# Nanobody designs against a Polyangiaceae inclusion body protein

The target was an inclusion body protein from Polyangiaceae, possibly a single domain of it, and the binder was a nanobody (VHH).

Target sequence: MSTIYNVLIVIDCDSIMSGTTDPGKVIQMYADPSIVQKDANGSSTQGSYELSIEVQNQDVIRWFMFPKEVKASDTDQGYTAIVSSDYAWNDAKLLASWTAYDGQGTILIYKPDAQPLPSGTTATVATVGDYKPYIQAQAVLPGRPDPGTNQQEAYTFYVDIYQGTTKVKTYSWDPFVTVTQPG

Starting nanobody: QVQLQESGGGLEQAGDSLRLSCAASGLTLSDYRMGWFRQAPGKEREFVAYINPNGGIRYYTNSVKGRFTISRDNAKNTVYLQMNSLKPEDTAVYYCARVKPFGPPKKAEGYDYWGQGTQVTVSS

This is the structural model for those sequences.
């Protein structure tokens, strides 16, 4: 029976676009701690740009992108990011069926008839629909693997940085996945 | 001036072991992700092994997994490749290289500085 795991990616678009070259300063990846692996030094890979996760054969992974930039303007002058929808350059062997979704959910807002809220005002909240785009893939082992077999892959993950609706750059890095055949 | 210099190549018999070293000058390796590639005659360079700056993340192409070990000694500014259980198909020129910022480590275009290479020859 397959499980769906979510991976959160936080990216600092402003620092990348200003010339920061250390991925470890601008990309953090997080997943359910139960699937996060440790590195060879015994340190958790949680929060690393090289997050290493272990999932079972046929499990599903969803990657959600969160740019750090809080856009506070009615203009499209700031940078933001989305997971790249072009999978032609993804040559992963243990991750298949790459698909982009406009995930749907709800968010809380302050009710719109009371902005700005005066000091000391108790706000009422409401829900509205929102889109949360993600990329999904299925973890697969080739052939008919024996129970307990595992394989690890450095897969290449791609993000597109936008200013408004103009793509200004594509970045990539390689996190890690281990796929295990359950026993 | 940045230079990477491999050493330790030679002629070995199948089943033997060999250790390659990659020494750097003009850069501090502890800041960088590093990798080994190899190139057999008439073939493209192929990825062999990858190591991150603190040595905690290591990754290998499938044909060498379990036989080769990448390591680093940041105090000596050196990266190593320990090659055990050598096979004739391991015969190649071995290159160490530095990964670009945001470079995909499994592909040669992800690397921006390359050593001169050291020849490893494995006879059957």
């Amino acid at each position: 029976m397959s499980t769906i795991y979510n991976v959160l990616i936080v990216i600092d678009c402003d620092s990348i676009m200003s010339g920061t070259t250390d991925p470890g300063k601008v990309i953090q990846m997080y997943a359910d701690p139960s699937i996060v692996q440790k590195d060879a030094n015994g340190s958790s890979t949680q929060g690393s740009y090289e997050l290493s996760i272990e999932v079972q054969n046929q499990d599903v992974i969803r990657w959600f992108m969160f740019p750090k930039e809080v856009k506070a303007s009615d203009t499209d002058q700031g940078y933001t990011a989305i997971v790249s929808s072009d999978y032609a350059w993804n040559d992963a062997k243990l991750l298949a069926s790459w698909t982009a979704y406009d995930g749907q959910g709800t968010i809380l807002i302050y009710k719109p008839d009371a902005q700005p809220l005066p000091s000391g005002t108790t706000a009422t909240v409401a829900t509205v629909g929102d889109y949360k785009p993600y990329i999904q893939a299925q973890a697969v082992l080739p052939g008919r693997p024996d129970p307990g077999t595992n394989q690890q892959e450095a897969y290449t993950f791609y993000v597109d940085i936008y200013q408004g609706t103009t793509k200004v750059k594509t970045y990539s890095w390689d996190p890690f996945v281990t796929v295990t055949q359950p026993g | 001036q940045v230079q990477l210099q491999e050493s330790g190549g030679g002629l070995e018999q199948a089943g033997d072991s060999l250790r390659l070293s990659c020494a750097a000058s003009g850069l501090t390796l502890s800041d960088y992700r590093m990798g080994w590639f190899r190139q057999a005659p008439g073939k493209e360079r192929e990825f062999v092994a990858y190591i991150n700056p603190n040595g905690g993340i290591r990754y290998y192409t499938n044909s060498v997994k379990g036989r080769f070990t990448i390591s680093r000694d940041n105090a000596k500014n050196t990266v190593y490749l320990q090659m055990n259980s050598l096979k004739p198909e391991d015969t190649a020129v071995y290159y160490c290289a530095r990964v670009k910022p945001f470079g995909p480590p499994k592909k040669a275009e992800g690397y921006d500085y390359w050593g001169q290479g050291t020849q490893v020859t494995v006879s059957s």

The site spanned strands bearing target Glu153, Ala154, Tyr171 and Phe176, loops bearing Thr21, Asp39 to Asn41, Glu50 and Asp174, and the helical residues Pro23 and Asp91. The starting nanobody met it mainly through CDR2 and CDR3. Numbering is sequential along each chain and follows no antibody scheme. All structures were modeled, and every binding outcome is a computed prediction, not a measurement.

## 1. N54E and R58Q

Together, these CDR2 changes were expected to hurt binding severely. In the starting nanobody, the backbone of Asn54 hydrogen-bonded to target Asn41, while binder Arg58 had no consistent partner. The variant could not be placed reliably. Adding an acid and removing a base may have been unfavorable near target Asp39, but neither change was isolated. The starting design remained the current lead.

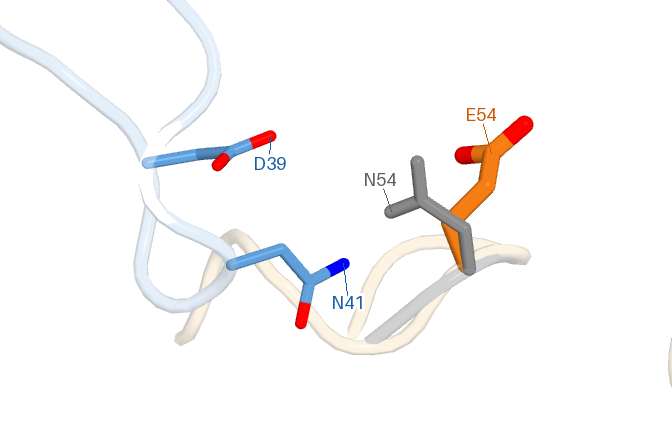
N54E laid onto the earlier pose near target Asp39 and Asn41, with the old side chain gray, the new one orange and target residues blue. The close-ups each come from a single predicted structure, whose polar contacts are dashed; the text goes by what most predictions agree on, which may be fewer bonds.

## 2. K107P

K107P, in CDR3, was expected to hurt and was dropped. Binder Lys107 had formed a salt bridge with target Asp91, whereas proline, short and uncharged, found no lasting contact. Neighboring Lys106 also stopped packing against target Ala154. The lost charge pair was the simplest explanation, though proline may also have bent the loop.

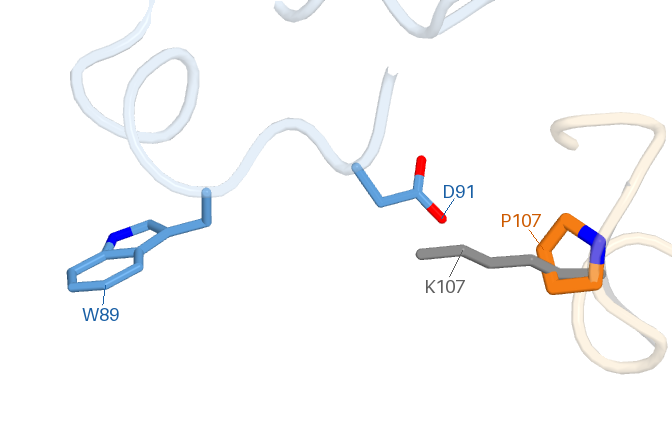
K107P beside target Trp89 and Asp91.

## 3. G56R and P105K

This pair was expected to hurt badly, leaving the current lead in place. Binder Gly56 in CDR2 had hydrogen-bonded to target Ala40, backbone to backbone, and Pro105 in CDR3 had rested against target Asp174. No dependable pose emerged for the variant. Although positive charges can suit an acidic surface, one or both long side chains may have fitted poorly.

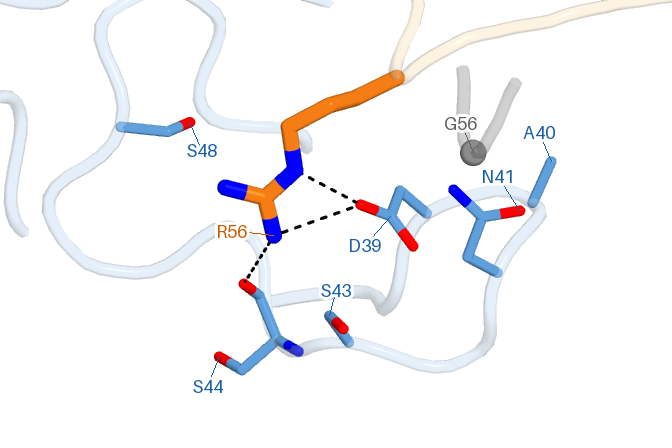
G56R with target Asp39, Ala40, Asn41 and nearby serines.

## 4. R33W

The CDR1 change R33W was expected to hurt greatly and was discarded. Binder Arg33 had lain against target Tyr49, but with tryptophan the binding arrangement became uncertain. An aromatic partner for tyrosine is chemically reasonable, yet a rigid indole perhaps could not follow the path of the flexible arginine, and it carried no charge.

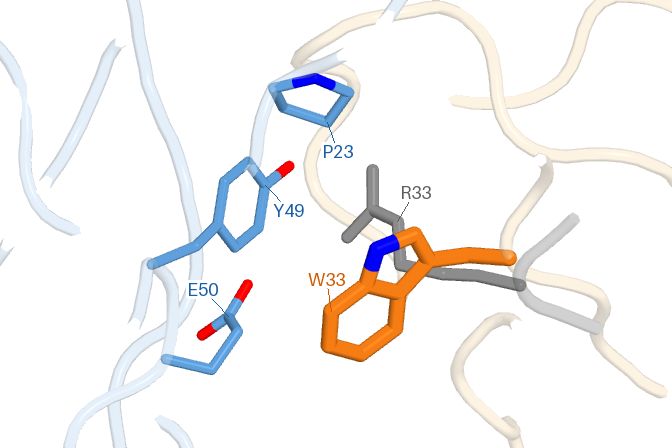
R33W near target Pro23, Tyr49 and Glu50.

## 5. P104G

P104G, in CDR3, was expected to help, and this design became the current lead. Binder Pro104 had only grazed target Thr156, Ser172 and Asp174, and glycine merely brushed Asp174.

The clearer differences lay elsewhere. Binder Tyr59 gained packing with target Gln152 and a hydrogen bond to the Ala154 backbone. Binder Phe102 reached target Thr21 but left Ile16, and binder Ile57 lost target Asp39. Loosening the rigid Pro104–Pro105 segment may have let the nanobody settle differently.

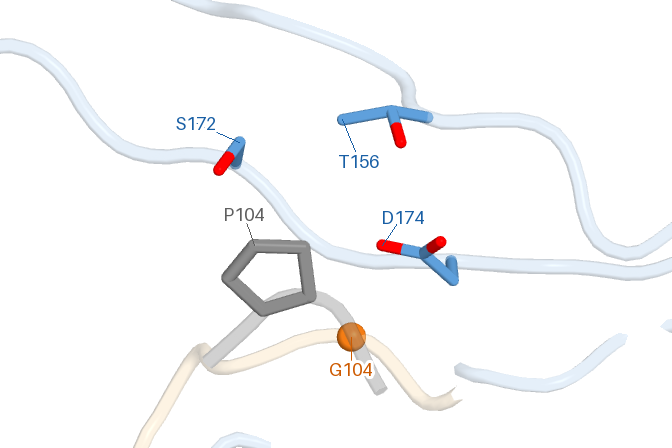
P104G beside target Thr156, Ser172 and Asp174.

## 6. P101Q

Relative to the current lead, P101Q was expected to hurt, so proline stayed. Both residues at this CDR3 position packed against target Thr21, and the contacts did not explain the difference. Glutamine's longer, more mobile side chain found no new partner.

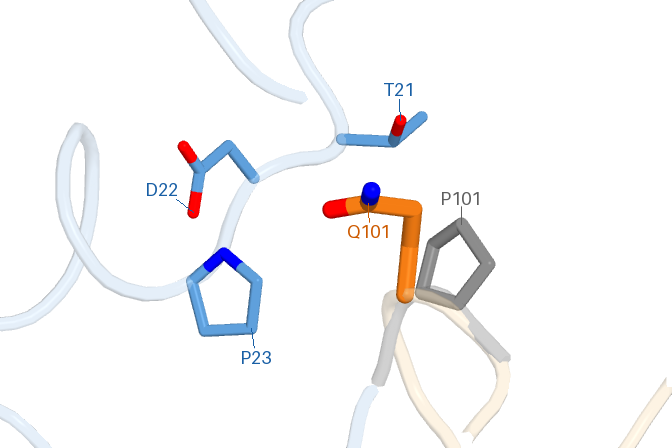
P101Q next to target Thr21, Asp22 and Pro23.

## 7. G56N and F102I

Combining G56N with F102I was expected to hurt severely, and neither was kept. In the current lead, Gly56 made its backbone bond with target Ala40, and Phe102 in CDR3 lay against target Thr21, Pro23 and Tyr171. The variant gave no trustworthy pose. Loss of glycine was a suspect, as in design 3, but the branched isoleucine could also have contributed.

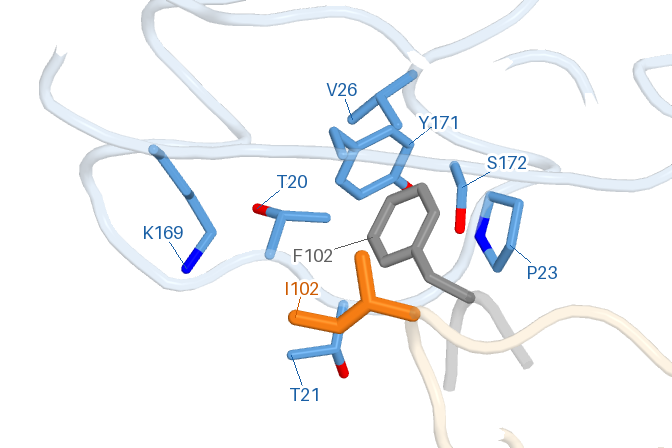
F102I among target residues including Thr21, Pro23, Tyr171 and Ser172.

## 8. N54R

N54R was expected to hurt and was set aside. Binder Arg54 preserved the hydrogen bond to target Asn41, which came from the backbone, so no lost contact accounted for the result. With glutamate also part of a poorer design, this CDR2 position may have preferred a compact, neutral side chain.

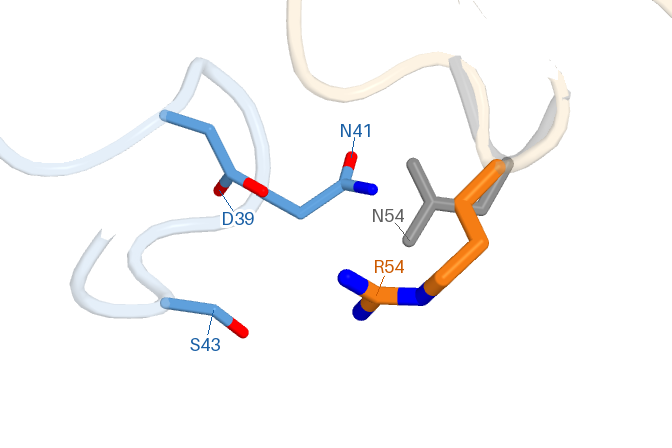
N54R near target Asp39, Asn41 and Ser43.

## 9. Y59F

Removing a CDR2 hydroxyl through Y59F was expected to hurt greatly. Binder Tyr59 had packed against target Gln152, Glu153, Ala154 and Phe176 while hydrogen-bonding to the Ala154 backbone. Phenylalanine retained the ring, yet the complex could no longer be modeled with confidence. The hydroxyl plausibly helped seat that ring against the polar backbone of the strand. Tyrosine was retained.

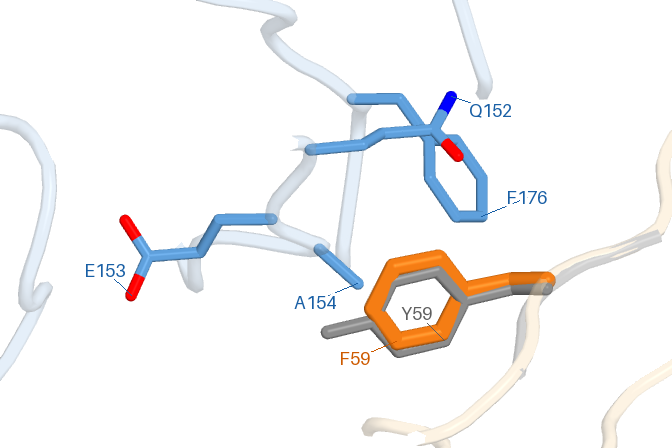
Y59F with target Gln152, Glu153, Ala154 and Phe176.

## 10. F102S

F102S was expected to help, and it joined P104G in the current lead. The binder's phenylalanine had packed against target Thr21, Pro23 and Tyr171, whereas serine only skimmed Thr21 and Ser172. These sparser contacts did not explain the gain. A small polar residue may have been easier for CDR3 to accommodate in this design.

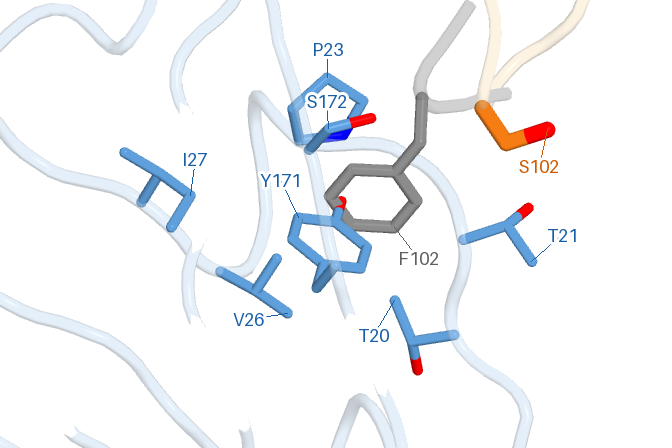
F102S near target Thr21, Pro23, Tyr171 and Ser172.

## 11. I57T

In CDR2, I57T was expected to hurt and was not carried forward. Binder Ile57 had leaned on target Phe176. Threonine kept that contact and added packing and a hydrogen bond with target Glu50. That carboxylate already had partners in binder Tyr50 and Asn52, so the new bond perhaps did not repay the loss of hydrophobic surface beside Phe176.

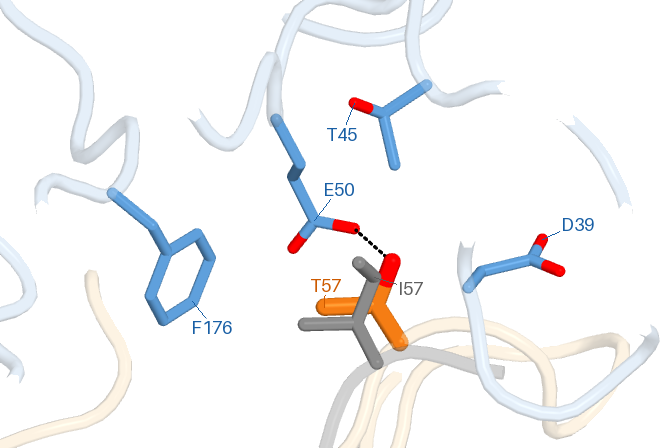
I57T with target Asp39, Thr45, Glu50 and Phe176.

## 12. G104P and P105I

Made together, G104P and P105I were expected to help, and both entered the current lead. Where binder Gly104 had scarcely reached target Asp174, the restored proline packed against Thr156. Binder Ile105 kept the contacts of Pro105 with target Ala154 and Asp174, extended to Phe176 and made a backbone hydrogen bond to Asp174.

Nearby, binder Ser102 gained packing with target Tyr171 and a hydrogen bond to the Ser172 backbone, and the backbone of binder Gly103 also bonded to Ser172. Unlike proline, isoleucine has a backbone NH to donate, which may have helped CDR3 lie along the target. Neither change could be credited alone, but comparison with design 5 suggested that the value of Pro104 depended on its neighbors.

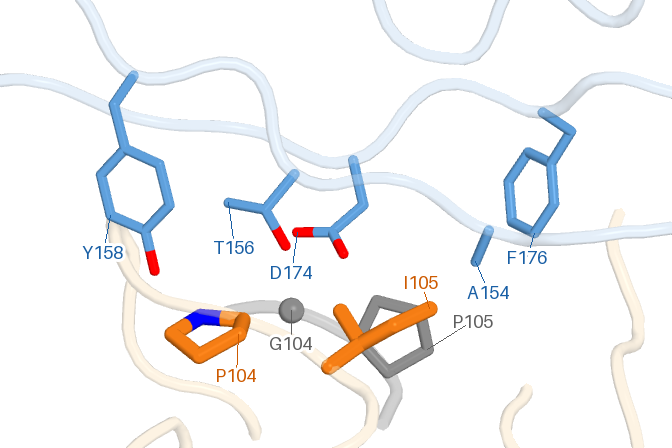
G104P and P105I beside target Ala154, Thr156, Tyr158, Asp174 and Phe176.

## 13. S102F and K106L

These CDR3 changes were expected to make little difference, and the current lead stood. Binder Phe102 gave up serine's hydrogen bonds with target Ser172, kept Tyr171 and added packing with Ile16 and Pro23. Binder Leu106 still touched target Ala154 but lacked lysine's hydrogen bond to that backbone and its salt bridge with Glu153.

Binder Arg33 gained a hydrogen bond to target Tyr49, while binder Gly103 and Pro104 lost target Ser172 and Thr156, respectively. New packing may have roughly offset the lost polar contacts.

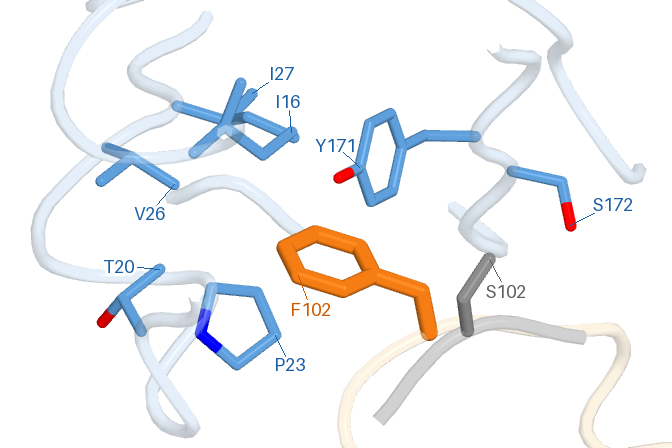
S102F among target residues including Ile16, Pro23, Tyr171 and Ser172.

## 14. Y50I and G56R

This CDR2 pair was expected to hurt badly and was rejected. Binder Tyr50 had hydrogen-bonded to target Glu50 and packed against Glu50 and Phe176, whereas the shorter isoleucine held no stable contact. Binder Arg56 kept the backbone bond with target Ala40 and lay against Asp39 and Asn41, but binder Asn54 lost its bond to Asn41. Losing the tyrosine, disturbing the turn or both could have been responsible.

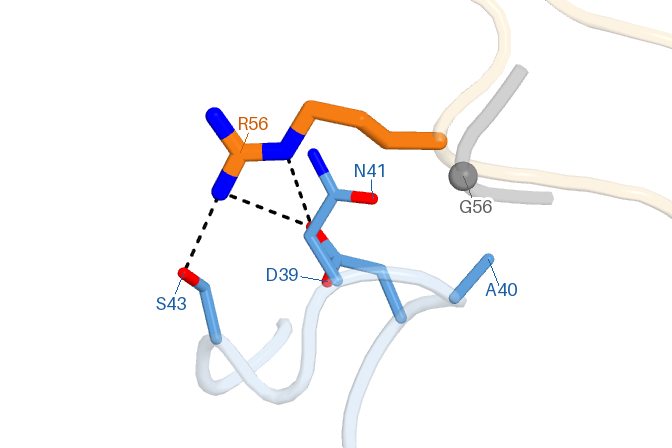
G56R next to target Asp39, Ala40, Asn41 and Ser43.

## 15. P101N and I105L

P101N with I105L was expected neither to help nor to hurt appreciably, so neither was adopted. Binder Asn101 kept proline's packing with target Thr21, hydrogen-bonded to it and reached Asp22 and Pro23. Binder Leu105 retained the backbone bond to target Asp174 and packing with Asp174 and Phe176, but both it and Lys106 stopped packing against target Ala154. Gains in one part of CDR3 may have balanced losses in another.

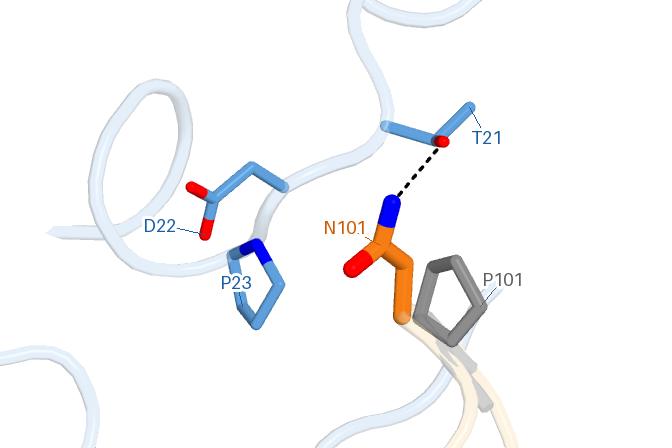
P101N beside target Thr21, Asp22 and Pro23.

## What the target wants from a binder

Design 12 was the best overall, with predicted binding far better than the start and a confidently modeled interface. Because position 104 had returned to proline, it differed from the start only by F102S and P105I.

Final nanobody: QVQLQESGGGLEQAGDSLRLSCAASGLTLSDYRMGWFRQAPGKEREFVAYINPNGGIRYYTNSVKGRFTISRDNAKNTVYLQMNSLKPEDTAVYYCARVKPSGPIKKAEGYDYWGQGTQVTVSS

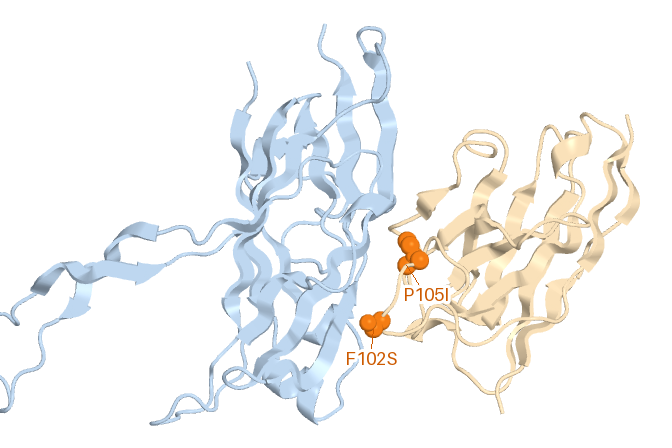
The final complex, with the target pale blue, the binder pale orange and the side chains changed by F102S and P105I as orange spheres.

In CDR2, the predictions favored the original residues. Binder Tyr50 and Asn52 supplied hydrogen bonds to target Glu50, while Tyr50, hydrophobic Ile57 and Tyr59 gathered around target Phe176. Compact Asn54 and Gly56 met target Asn41 and Ala40 through their backbones.

In CDR3, they favored a small polar Ser102 and the Gly103 backbone against target Ser172, followed by Pro104 and an aliphatic residue at 105 that could reach target Phe176 and bond to Asp174. Binder Lys107 paired with target Asp91 and Lys106 with Glu153, although leucine at 106 was tolerated alongside Phe102.

The predictions argued against removing the Tyr59 hydroxyl and against tryptophan at binder position 33, arginine at 54, threonine at 57, glutamine at 101 or proline at 107. Every design that replaced Gly56 also fared far worse, though each carried another change. Extra contacts alone did not reliably improve predicted binding.